# Nanobody mutations against a putative pre-16S rRNA nuclease

The target is a putative bacterial pre-16S rRNA nuclease.

Target sequence: MRILALDIGDRRIGVAMSDPVGILATPHSIIGRTADADDMAAIVKILEQYQIKKIVVGFPIKLDGNVGDQAIKVQVFVEHLVAHTGVPVEYRDERMSTVSARRLMQQSRTKKVKQKVHDDAAAAAVILQSYLDEQAPSVDL

Starting nanobody, numbered sequentially along the chain: QVQLVETGGGLVQPGGSLRLSCTASGFTFSNGVMTWYRQAPGKQRELVAVIILGNGSSNYTDSVRGRFTISRDNTKNMVYLQMNSLKPEDTAVYYCNVNANRSWGQGTQVTVSS

All structures here are computed, and each change in binding reflects how a structure prediction model scores that variant's interface, with nothing measured.

## CDR2 and the target's loop around V67

The first mutant, S57G in CDR2, is predicted to bind far more tightly than the starting nanobody. The model cannot place the starting design reliably, but with G57 it finds a binding mode in which this residue just grazes target G65, N66 and V67. Such light contact hardly explains the gain. Glycine has no side chain and allows unusual backbone angles, so it may let CDR2 settle against the target's loop. S57G becomes the running best.

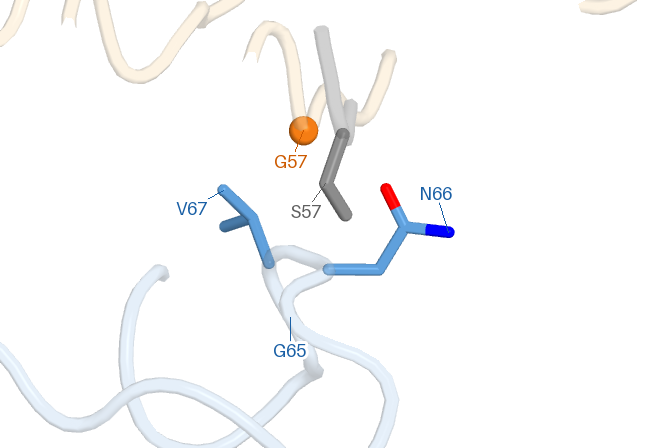
S57G beside target G65, N66 and V67, with the old side chain in gray, the new one in orange and target residues in blue. Dashes in these pictures mark polar contacts in a single prediction; only those that persist from model to model count as bonds in the text.

## The loops facing the target's helix and strands

N31D/R102F is predicted to impair binding. In CDR1, N31 brushes target Y91 and E134, whereas D31 keeps no consistent contact. In CDR3, R102 lies against target G86 and hydrogen bonds to its backbone. Phenylalanine cannot make that bond and rests on the helix residues E79 and V82 instead. Binder N59 gains a hydrogen bond to target D69, but binder V33 and N99 leave target Y91, and binder I52 leaves target F59. Losing contact with these aromatic rings may be the main cost, though either mutation could cause it.

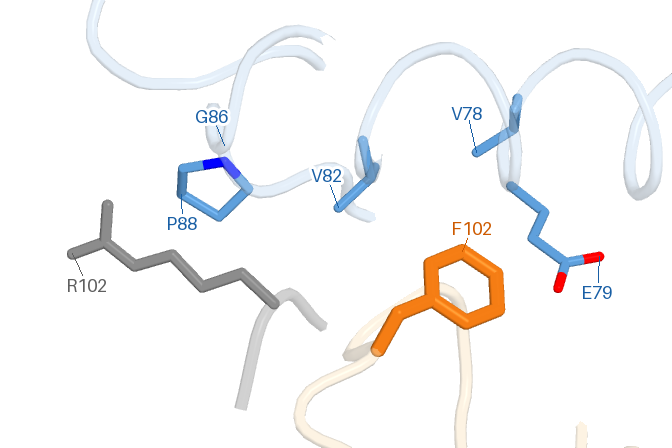
R102F with target V78, E79, V82, G86 and P88.

V50F/A100T also ranks worse than the running best. In CDR2, V50 touches target V67, while the larger F50 spreads across F59, V67, A71, I72 and Q75. In CDR3, A100 sits against target V89 and Y91 and forms a backbone-to-backbone hydrogen bond with V89, as neighboring β-strands do. T100 gives up that bond, touching V78 and E79 and hydrogen bonding to Y91.

Elsewhere, binder R45 and R65 gain salt bridges to target E79 and D69, and binder N59 bonds to the G68 backbone. However, binder I52 leaves V67, and binder N55 and S58 lose hydrogen bonds to G65 and N66. The new contacts apparently do not repay the disruption of the strand pairing and CDR2.

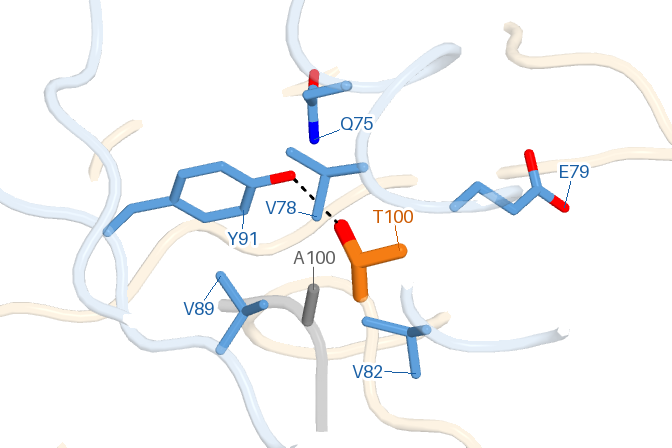
A100T with target Q75, V78, E79, V82, V89 and Y91.

The CDR2 mutant I52T/G57K is predicted to bind more weakly. I52 covers a hydrophobic patch made of target F59, I61 and V67, and the smaller, more polar threonine retains only F59. K57 leans on target N66, which glycine merely skimmed. Binder N59 gains a hydrogen bond to D69, but binder V50 leaves V67 and S58 loses its backbone bond to N66. Poorer coverage of the patch and crowding at the loop are both plausible causes.

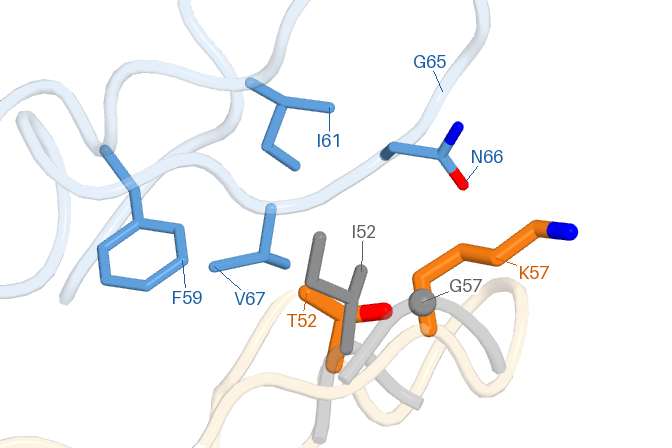
I52T/G57K with target F59, I61, G65, N66 and V67.

G32Y, in CDR1, is far inferior by the score. G32 has no lasting contact with the target, and with tyrosine there the model can no longer settle on a binding mode. The contacts do not explain this, and the result applies only to tyrosine in this particular sequence.

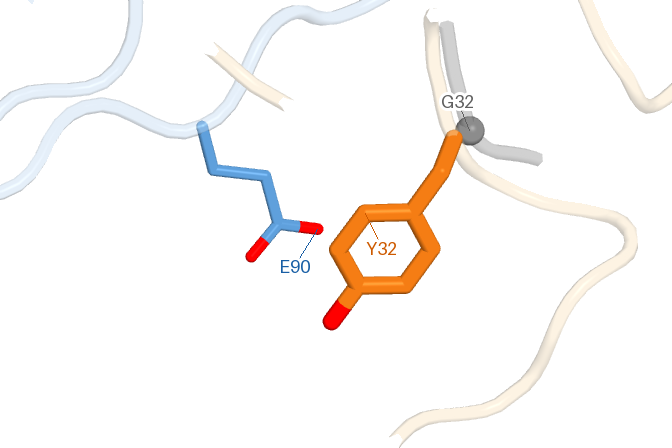
G32Y near target E90.

N101G leaves predicted binding about unchanged. Neither asparagine nor glycine at this CDR3 position stays in contact with the target, so the side chain seems dispensable. The running best still carries only S57G.

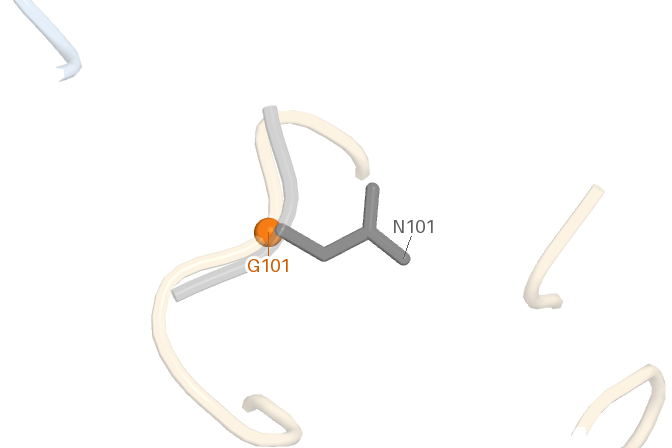
N101G, with no target residue near enough to be drawn.

V33L/G57P ranks far worse. V33, in CDR1, normally nestles against target F59 and Y91, and G57 skirts the G65–V67 loop, but the mutant has no trustworthy placement. Leucine may fit less well between the rings, while proline sharply restricts a backbone that glycine left flexible. This pair cannot separate the two effects.

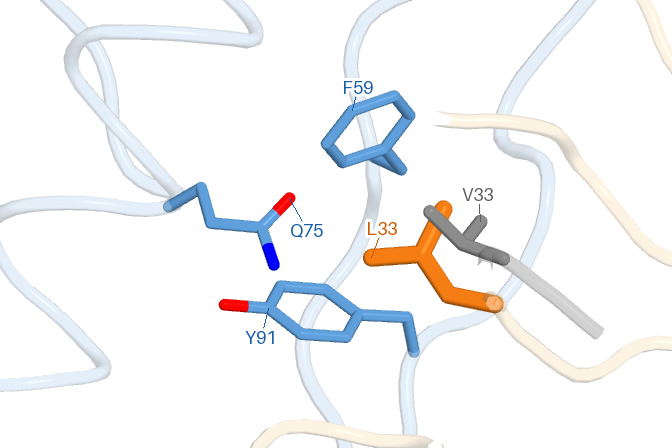
V33L with target F59, Q75 and Y91.

## Around target E90 and Y91

G32Y/N99D is predicted to improve binding, even though G32Y alone ranked far worse. Y32, like glycine, has no persistent target contact. In CDR3, D99 does what N99 did, lying along target E90 and Y91 and hydrogen bonding to the Y91 backbone. It also brings a negative charge close to E90, which would normally be unfavorable.

The contacts therefore do not explain the gain. Comparison with G32Y alone shows that N99D makes the difference when Y32 is present, perhaps by influencing loop shape. Both mutations join S57G in the running best.

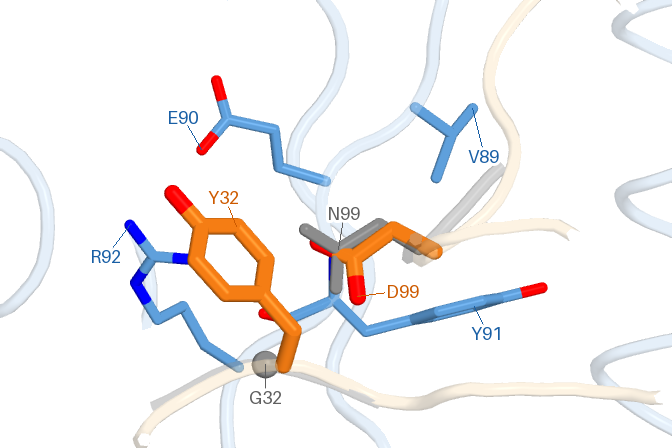
G32Y/N99D with target V89, E90, Y91 and R92.

Y32K/L53S is superior by the score. Where Y32 made no regular contact, K32 forms a salt bridge with target E90, although it also approaches the positive R92. Position 53, in CDR2, stays clear of the target as either leucine or serine, and binder S58 loses its backbone bond to N66. The salt bridge is the likeliest benefit, and lysine might also offset the repulsion between binder D99 and E90, but a contribution from L53S cannot be excluded. The running best now has G57, D99, K32 and S53.

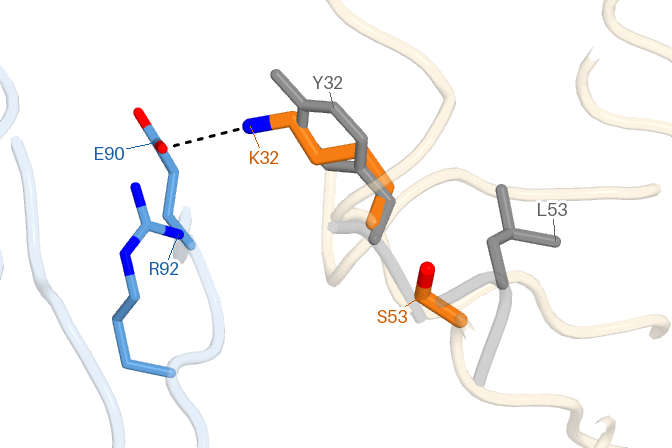
Y32K/L53S with target E90 and R92.

## The helix face and the neighboring strand edge

T35H is predicted to bind far more weakly. T35, in CDR1, hydrogen bonds to Q75 on the target's helix, and with histidine the model finds no dependable arrangement of the two proteins. Histidine can form hydrogen bonds too, but its ring is probably too bulky or wrongly angled to stand in for threonine's compact hydroxyl.

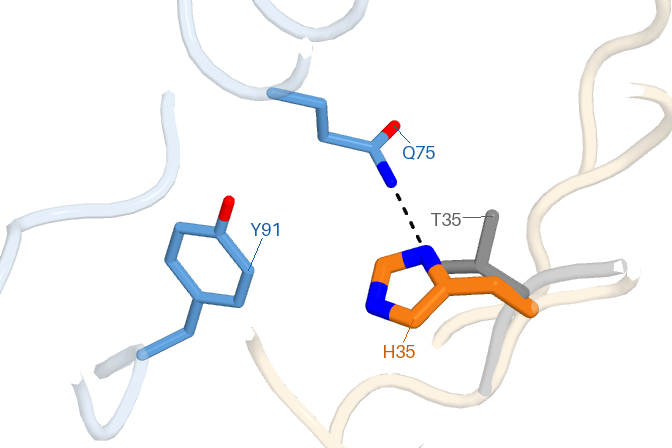
T35H with target Q75 and Y91.

V33L/R102H ranks worse than the running best. L33 still touches target F59 and Y91, so leucine can be accommodated here. R102 rests on target G86, and H102 keeps that contact while reaching P88 and hydrogen bonding to the G86 backbone. The losses lie elsewhere: binder K32 loses its salt bridge with E90, and framework L47 leaves target I72. The longer leucine may nudge its neighbor K32, though neither mutation is tested alone.

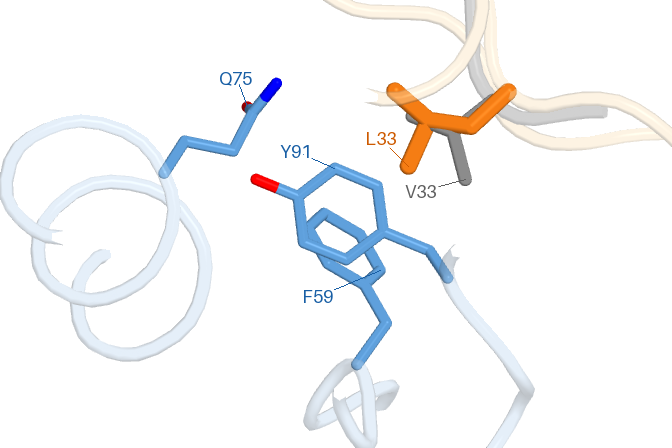
V33L with target F59, Q75 and Y91.

A100Q ranks about level with the running best. Glutamine trades alanine's packing against target V89 and Y91 for contact with V78, E79 and V82, but preserves the backbone hydrogen bond with V89. That bond was absent in the lower-ranked V50F/A100T, which suggests that the pairing matters more than side-chain size. A100 is kept.

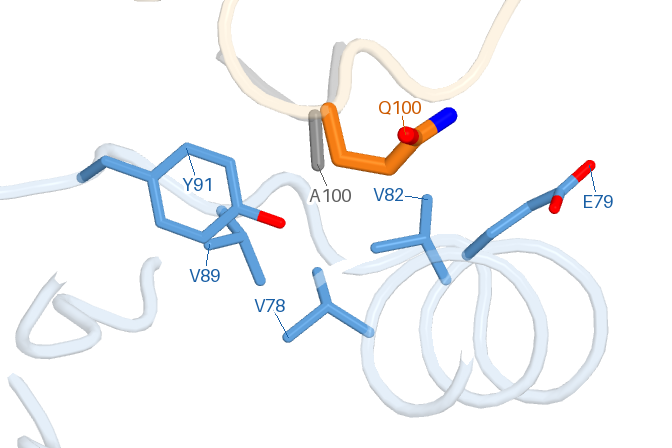
A100Q with target V78, E79, V82, V89 and Y91.

D99M is predicted to impair binding severely. Methionine removes the negative charge beside target E90, yet the model can no longer dock the nanobody with confidence. D99 lay along E90 and Y91 and bonded to the Y91 backbone, as N99 had. Both are short and polar, so the site probably needs that geometry more than it needs relief from charge repulsion.

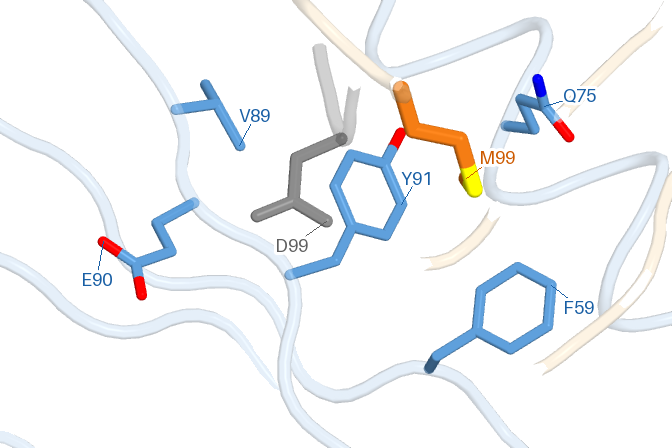
D99M with target F59, Q75, V89, E90 and Y91.

## CDR2 near D69 and CDR3 near E79

G57Y/N59D is far inferior by the score. In the running best, G57 lightly touches target G65 and V67. Binder N59 sits against target V67 and I72 and hydrogen bonds to both D69 and the V67 backbone. The mutant has no reliable binding mode. Aspartate lacks asparagine's hydrogen bond donor and would face the negative D69, while tyrosine could crowd the loop, so either might be responsible.

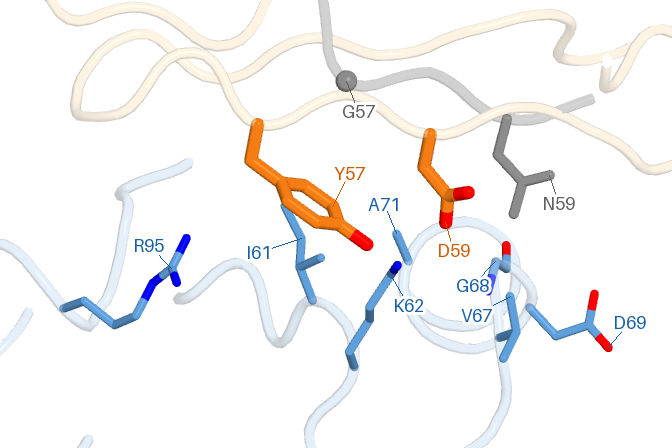
G57Y/N59D with target residues including I61, V67, G68 and D69.

N97R/A100Q is predicted to bind more weakly. In CDR3, N97 only grazes target E79, and R97 grazes E79 and V82 without forming a salt bridge. Q100 keeps alanine's backbone bond to V89 and its packing against V89 and Y91, adding contact with V78 and E79 and a hydrogen bond to Y91. Framework W104, however, loses contact with E79. Since A100Q alone was about neutral, N97R is the likely cause, perhaps because the long arginine displaces W104.

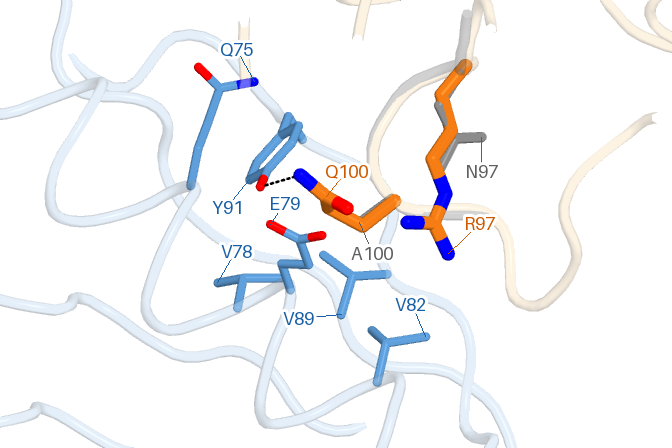
N97R/A100Q with target Q75, V78, E79, V82, V89 and Y91.

## The whole interface

The overall best design carries G32K/L53S/S57G/N99D. It ranks far better than the start, although its predicted interface is only moderately confident.

Final sequence: QVQLVETGGGLVQPGGSLRLSCTASGFTFSNKVMTWYRQAPGKQRELVAVIISGNGGSNYTDSVRGRFTISRDNTKNMVYLQMNSLKPEDTAVYYCNVDANRSWGQGTQVTVSS

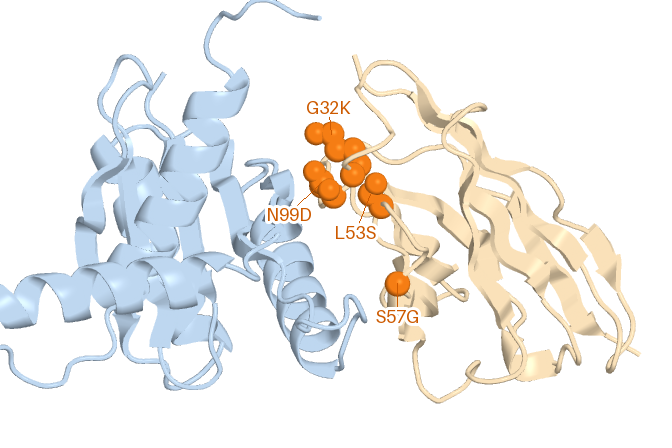
The final complex, with the target in pale blue, the binder in pale orange and side chains that differ from the start as orange spheres.

Along the target's V89–R92 strand, the predictions favor backbone pairing between binder position 100 and V89, with either alanine or glutamine. They also favor a short polar residue at 99, with aspartate in the best design, and probably lysine at 32 to meet E90. Binder R102 rests on the nearby target G86.

The hydrophobic surface of target F59, I61, V67 and Y91 appears to suit the branched binder residues V33 and I52, with glycine at 57 beside the loop. On the helix side, the favored design uses binder N59 to hydrogen bond to D69 and a small hydroxyl, T35, to meet Q75. Binder L47 covers I72 and, with V50, Q75, while framework Y37 and W104 engage E79.

The predictions argue against histidine at 35, methionine at 99 and probably arginine at 97. Replacing G57 or placing an acid at 59 also looks risky, although these changes came only with other mutations. Above all, they disfavor gaining new contacts at the expense of the strand pairing or the coverage of the hydrophobic surface.